# Mutating a nanobody against a transglycosylase SLT domain-containing protein

Target, a transglycosylase SLT domain-containing protein from Caudoviricetes: MFRLVFVLMLVFSGVVQGSTCEEWYSLSAEQQYRLEYSYNYGKPDDLGYTLSAIALVESKAGLYKINLQTRDFGIHQINEKTLFATLGVTSYWKKNEIITRVVVDDSLSAYLAMTVLKHFDRVHKGNWKNMVMSYNIGNRKDKKTIKRGKAYYNKVVSAVKMIKLCSGFN

Starting nanobody, numbered sequentially along the chain: QVQLVESGGGLVQVGGSLRLSCVVSGSISGSYNMGWYRQAPGKRREMVADIFLYGYTDYAGSVKGRFTISRDNAKKTSYLQMNNVKPEDTGVYYCRLFDGNNYWGQGTQVTVSS

Predicted starting complex, target first:
Amino acid sequence: MFRLVFVLMLVFSGVVQGSTCEEWYSLSAEQQYRLEYSYNYGKPDDLGYTLSAIALVESKAGLYKINLQTRDFGIHQINEKTLFATLGVTSYWKKNEIITRVVVDDSLSAYLAMTVLKHFDRVHKGNWKNMVMSYNIGNRKDKKTIKRGKAYYNKVVSAVKMIKLCSGFN
Amino acid sequence: QVQLVESGGGLVQVGGSLRLSCVVSGSISGSYNMGWYRQAPGKRREMVADIFLYGYTDYAGSVKGRFTISRDNAKKTSYLQMNNVKPEDTGVYYCRLFDGNNYWGQGTQVTVSS
């Protein structure tokens, strides 16, 4: 009994002592690469950390690229309706092709995510919080959806802070 | 190593046309995007046009319908056709190539005179 409590206390102390960047280093090399890829893609538009953080929150940096229940795809979880509308895709065969491509091509995912972010940047007149919330909830304004959007925003803020502190991205 | 060289900039009258070119030298692995950014004095660099893989393009709202981006993969060249130019199109135009890393040209000046 006493030894088990002492061992648990040491485990918690070890995790707390390394918590600031230990989460970053717990990501695989491939996950870190995808976050850097996203950062580099968005950097010219001053959205590098934002786009990188969205990749982390949406797919755990590409660990979960396919959500068939929500029809969200790729490292930035692009909804299929957004995908088809943005690229002007209407035929059934081309729809299936472009879904596959956004899953396997991180640059296409980043391009589409940036298109969405820039749209909401205009809609919200440069308000970063509302832009980030709208990436998750679109234009919906009901109380339940707004609460979900705020929780999403907080996750993105936390991810931005960690990436800025720990990644060494320039 | 990858290098980008822009050409075709210069003075153009309001309502006129200009064609920018960006030639890529060096080795590029895998798929890549090409695009054009611009920077006016005292303003942030902004995206103008992007051309992705087969057939996909995007444009800044201010240039949509007036500018056309294209690419010739055999020549490793991107083109920006600028039609019906306006004074607000004045700035330094930069070619961008993205393959996971950003590559930039030195820029070419476009000046729209009234």

All structures and binding effects described here were predicted by computation, and none was measured.

## Round 1: G100S/N101Q

With G100S/N101Q in the binder's CDR3, predicted affinity fell sharply against the starting design, which remained the reference. The backbone of G100 had hydrogen-bonded to target N40, a residue that binder N101 only grazed. The variant could not be placed reliably on the target. Glycine permits backbone conformations that other residues resist, so serine may have strained the loop, although the two mutations were not separated.

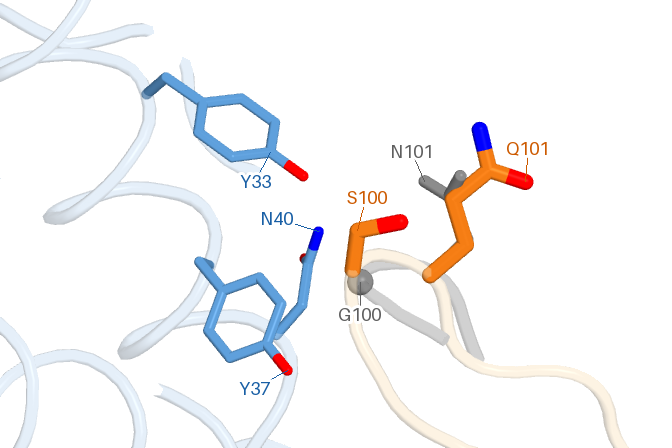
G100S/N101Q laid onto the earlier pose near target Y33, Y37 and N40, with old side chains gray, new ones orange and target residues blue. In every panel, a dashed line is a polar contact in that particular model; the text counts only contacts that most of the models share.

## Round 2: R96L/F98L

The CDR3 pair R96L/F98L made the nanobody far less likely to bind, by the model, and was discarded. R96 had donated a hydrogen bond to the backbone of target Y41, while F98 lay against the target's helical residues Y37, N40 and Y41. No dependable pose emerged. Leucine offers neither a side-chain donor nor a flat aromatic face, so either loss could have been responsible.

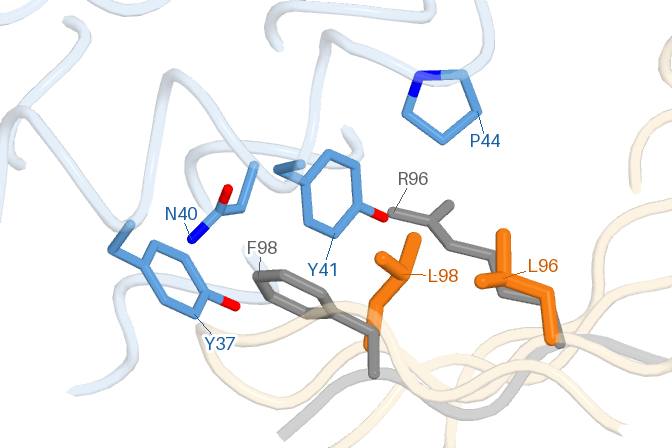
R96L/F98L with target Y37, N40, Y41 and P44.

## Round 3: L53I/G100D

L53I/G100D was expected to reduce affinity greatly, leaving the reference unchanged. Binder L53, in CDR2, had no persistent target contact, whereas G100 had its backbone bond to target N40. The variant's placement was uncertain, but a charged side chain replacing the glycine seemed a likelier cause than the conservative isoleucine.

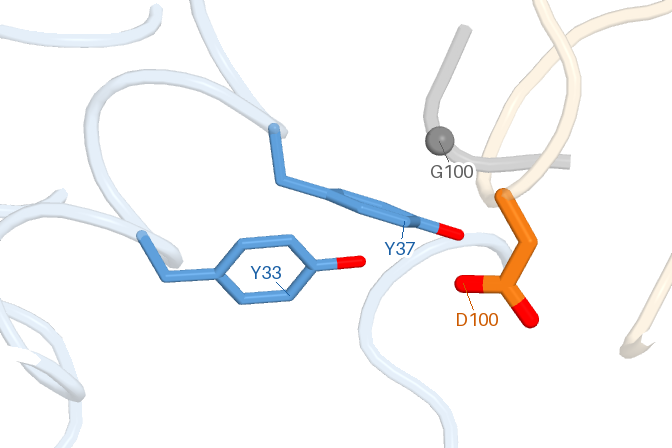
G100D laid onto the earlier pose beside target Y33 and Y37.

## Round 4: D58S/G100H

D58S/G100H lowered predicted affinity steeply and was not kept. In the reference, D58 of CDR2 rested against target Y111 and G100 bonded to target N40; the variant had no convincing pose. Serine may have given up some packing, or histidine may not have fitted the loop, and the pairing left this unresolved.

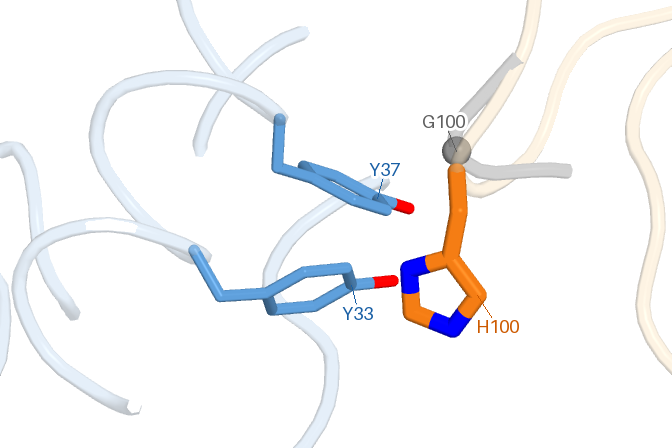
G100H superimposed on the earlier pose, with target Y33 and Y37.

## Round 5: F98T

F98T alone left the nanobody much less likely to bind, by the model, and was dropped. The phenyl ring had covered target Y37, N40 and Y41, and with threonine no reliable complex was found. A short, polar, branched side chain probably could not span this tyrosine-rich surface. Together with round 2, this suggested a need for a broad aromatic residue.

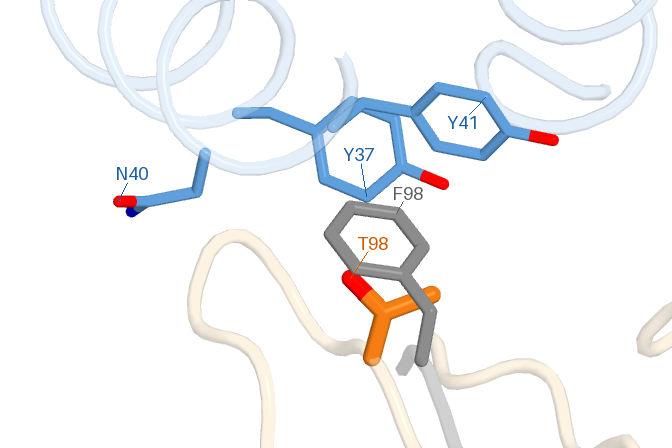
F98T with target Y37, N40 and Y41.

## Round 6: N33H/D99Y

With N33H/D99Y, predicted affinity rose sharply, and the variant became the reference. In CDR1, N33 had only brushed target Y41 and S107, whereas H33 hydrogen-bonded to Y41 and packed against both Y41 and Y111. In CDR3, D99 had grazed target Y37, and Y99 made no lasting contact.

Elsewhere, binder D50 gained a salt bridge to target K118, and binder Y56 and N102 gained packing against target Y111 and P44, respectively. The bond from G100 to target N40 was lost. Histidine, being both aromatic and polar, plausibly suited the two tyrosines, but neither mutation was tested alone.

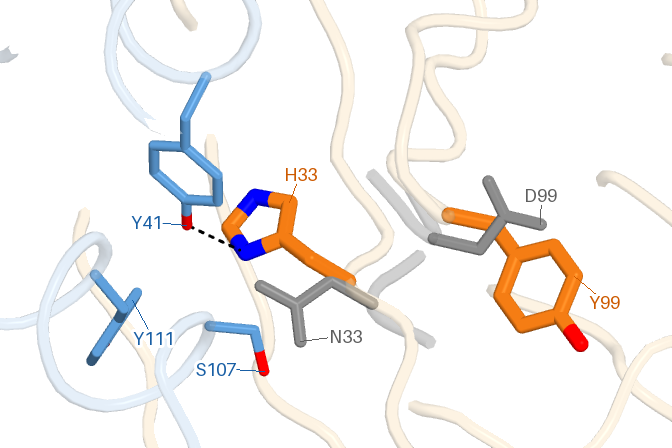
N33H/D99Y with target Y41, S107 and Y111.

## Round 7: F52N

F52N, in CDR2, was expected to enhance affinity and was carried forward. F52 had packed against target S107, L108 and Y111, while asparagine only skimmed the latter two. Binder H33 also lost its packing against Y111. In exchange, binder Y54 settled against target D105, and G100 regained its bond to target N40. The smaller residue may have let the surrounding loops seat better.

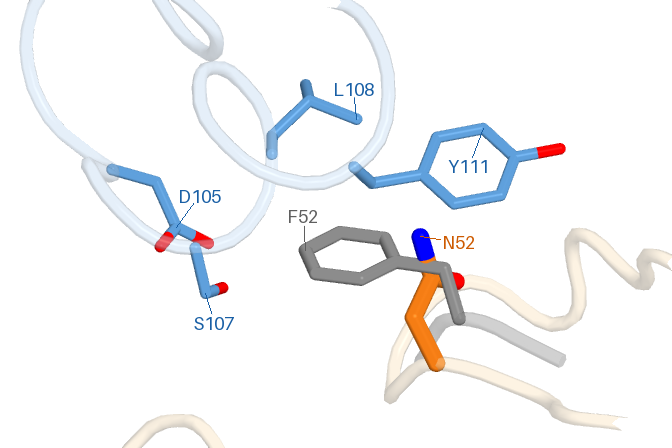
F52N with target D105, S107, L108 and Y111.

## Round 8: G100Y

G100Y caused a large fall in predicted affinity and was rejected. Where glycine had bonded through its backbone to target N40, the tyrosine variant gave no trustworthy pose. This single mutation implicated position 100 directly, suggesting that a side chain either crowded the target or distorted CDR3.

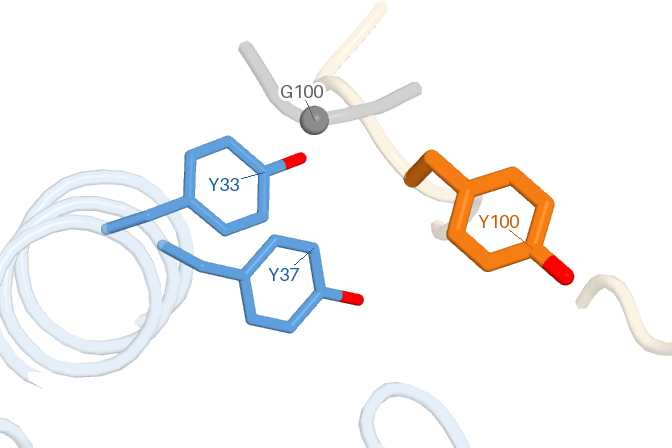
G100Y beside target Y33 and Y37.

## Round 9: R96M

By the model, R96M made binding far less likely, so arginine stayed. R96 had hydrogen-bonded to the backbone of target Y41 and leaned on target P44, whereas methionine held no consistent contact. Methionine is long and flexible but, like the leucine of round 2, lacks a side-chain donor. The guanidinium group therefore appeared to be the anchor.

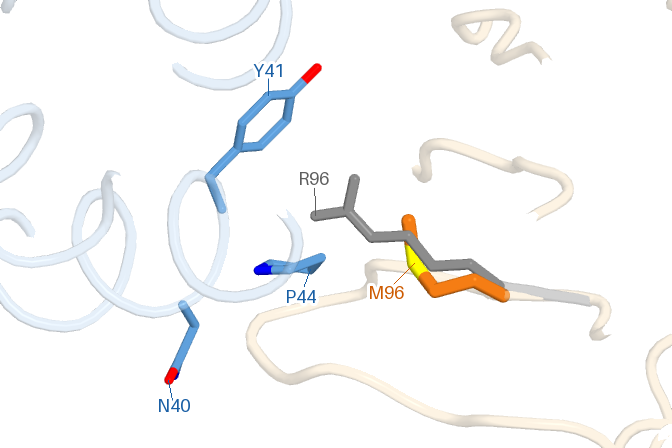
R96M with target N40, Y41 and P44.

## Round 10: Y54K/Y56W

The CDR2 mutations Y54K/Y56W were expected to reduce affinity severely and were set aside. Y54 had packed against target R101, D105 and L108 and hydrogen-bonded to D105, while Y56 lay against target L87 and Y111. The variant could not be positioned with confidence. Lysine might pair with target D105, but it lacks the ring and could be repelled by R101; tryptophan may also have been too bulky.

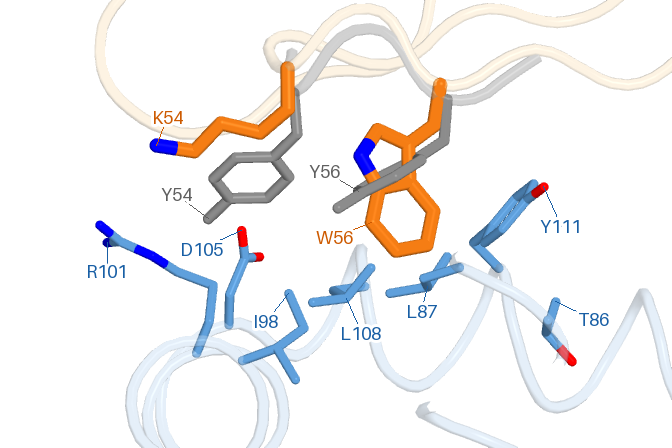
Y54K/Y56W laid onto the earlier pose, with target T86, L87, I98, R101, D105, L108 and Y111.

## Round 11: N101T

N101T left predicted affinity essentially unchanged, and the reference was retained. Asparagine and threonine both made only glancing contact with target N40. This tolerance at binder position 101 hinted that G100S had been the costlier mutation in round 1, although glutamine was never tested alone.

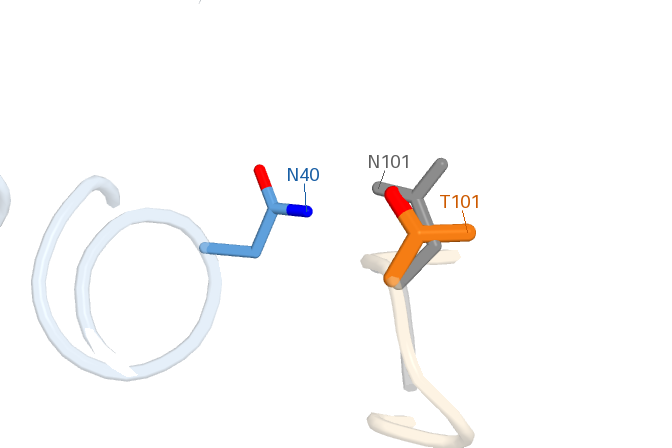
N101T beside target N40.

## Round 12: N52A/G100P

After N52A/G100P, predicted affinity fell far below that of the reference, which was kept. The nanobody adopted a different pose. A52 lacked the light contacts of N52 with target L108 and Y111, and P100 merely grazed target Y37, Y41 and S107, without the bond to N40. Proline restricts the backbone and has no amide hydrogen, so it may have reshaped CDR3, though alanine could have contributed.

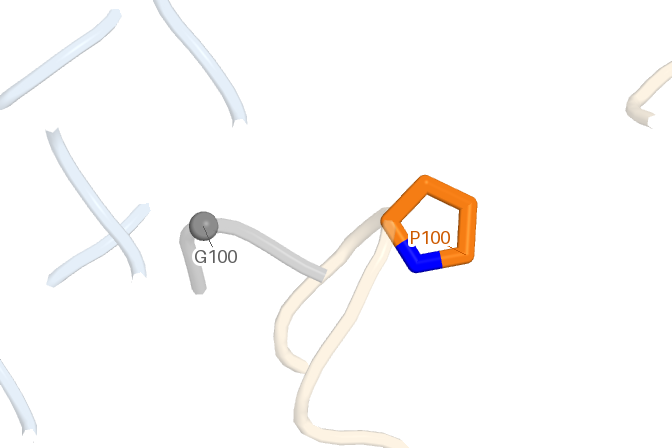
G100P with the old binder laid onto the new pose and no target residue near enough to be drawn.

## Round 13: S31Y/Y54W

The S31Y/Y54W variant was much less likely to bind, by the model, and went no further. In CDR1, the hydrogen bond from S31 to target D105 gave way to packing by tyrosine. W54 still hydrogen-bonded to target D105 and lay against R101, but lost the packing that Y54 had made with D105 and L108. Two enlarged side chains may have been too much for this patch.

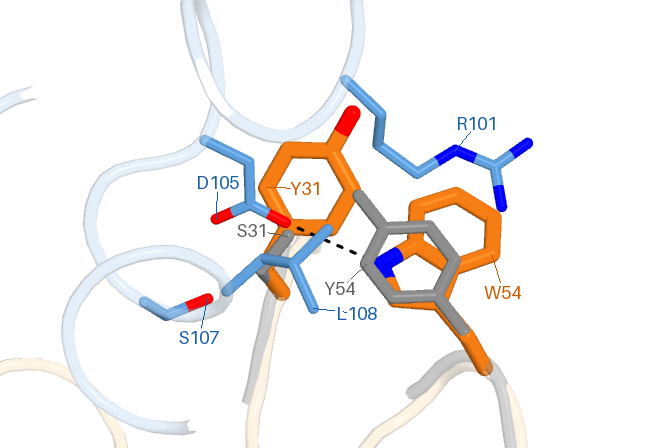
S31Y/Y54W with target R101, D105, S107 and L108.

## Round 14: G100I

G100I was expected to reduce affinity markedly and was not adopted. The backbone bond to target N40 was replaced by faint contacts with target Y33 and N40, and binder S31 lost its bond to target D105. Since round 6 had improved despite losing the N40 bond, glycine's small size or conformational freedom seemed a better explanation than that bond alone.

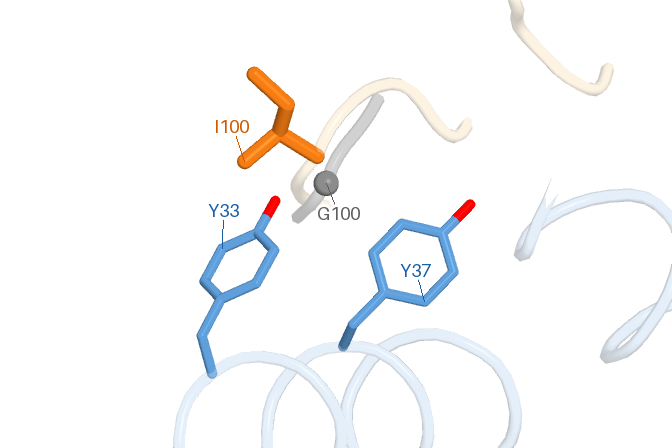
G100I beside target Y33 and Y37.

## Round 15: S31T/Y54W

S31T/Y54W brought a steep drop in predicted affinity, so the reference stood. T31 preserved the hydrogen bond to target D105. W54 packed against target R101, D105 and L108 as tyrosine had, but made no hydrogen bond. Tryptophan thus gave up packing in round 13 and bonding here, suggesting that it could not supply both, although position 31 also changed each time.

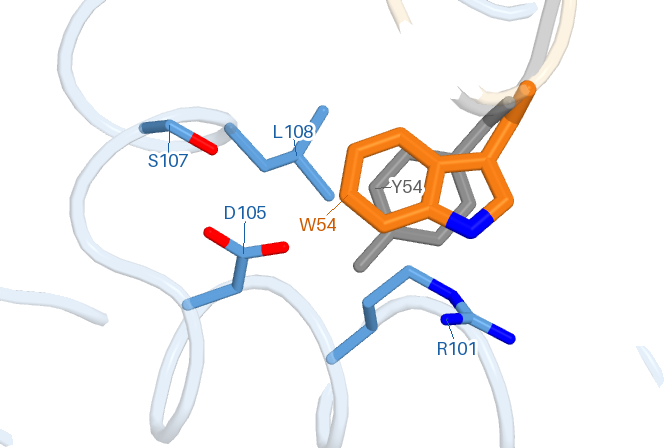
Y54W with target R101, D105, S107 and L108.

## Round 16: L53S/D58N

L53S/D58N made the nanobody more likely to bind, by the model, and became the reference. Neither residue at binder position 53 engaged the target consistently. D58 had by then only skirted target Y111, T115 and K118, whereas N58 packed against Y111 and hydrogen-bonded to T115. Binder S31 lost its bond to target D105. A neutral amide, able to donate and accept hydrogen bonds, may have suited this helical surface better than a carboxylate, though an indirect effect of L53S remained possible.

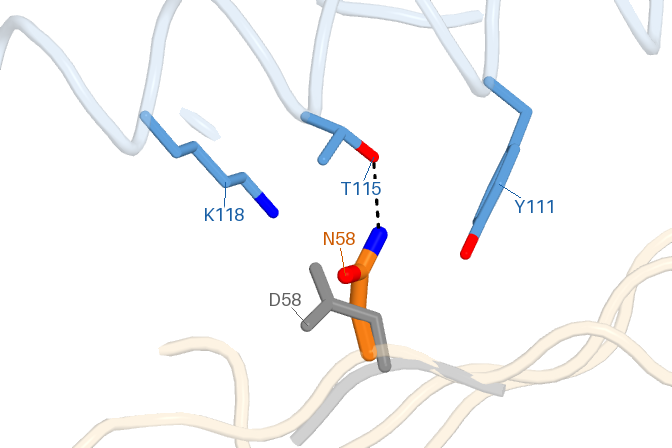
D58N with target Y111, T115 and K118.

## The design carrying N33H/F52N/L53S/D58N/D99Y

The best design combined the mutations of rounds 6, 7 and 16. Its interface was modelled with confidence, and its predicted affinity was far above that of the start.

Final sequence: QVQLVESGGGLVQVGGSLRLSCVVSGSISGSYHMGWYRQAPGKRREMVADINSYGYTNYAGSVKGRFTISRDNAKKTSYLQMNNVKPEDTGVYYCRLFYGNNYWGQGTQVTVSS

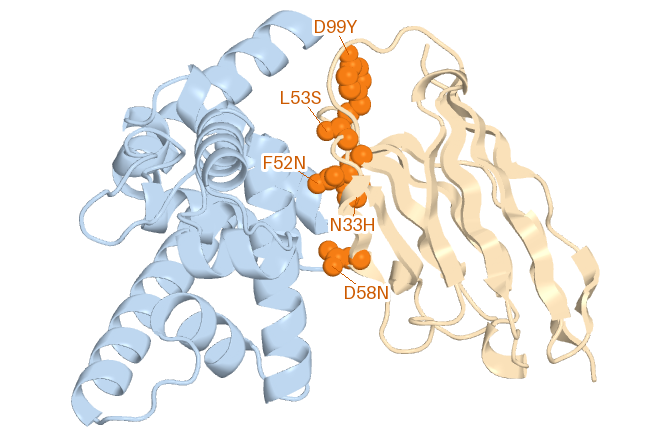
The whole final complex, with the target pale blue, the binder pale orange and side chains that differ from the start as orange spheres.

## What the predictions favored

Around target Y37, N40, Y41 and P44, the predictions favored an aromatic binder F98, a hydrogen-bonding R96, and H33, which arrived together with Y99. Binder N102 bonded to the backbone of target N40 and packed against P44. Framework residues also took part, though none was varied: binder Y37 and W104 met target P44, the tyrosine also bonding to D45, while binder R44 paired with target D46 and binder M47 lay against target K118.

In CDR2, the favored arrangement had Y54 packing against target R101, D105 and L108 while bonding to D105, and Y56 lying against target L87 and Y111. The backbone of binder T57 bonded to target Y111, and a neutral N58, introduced with S53, bonded to target T115. At binder position 52, asparagine was preferred to phenylalanine despite making less contact.

The predictions argued against replacing binder G100, removing the donor at 96 or the ring at 98, and, on evidence from paired mutations only, exchanging the tyrosines at 54 and 56.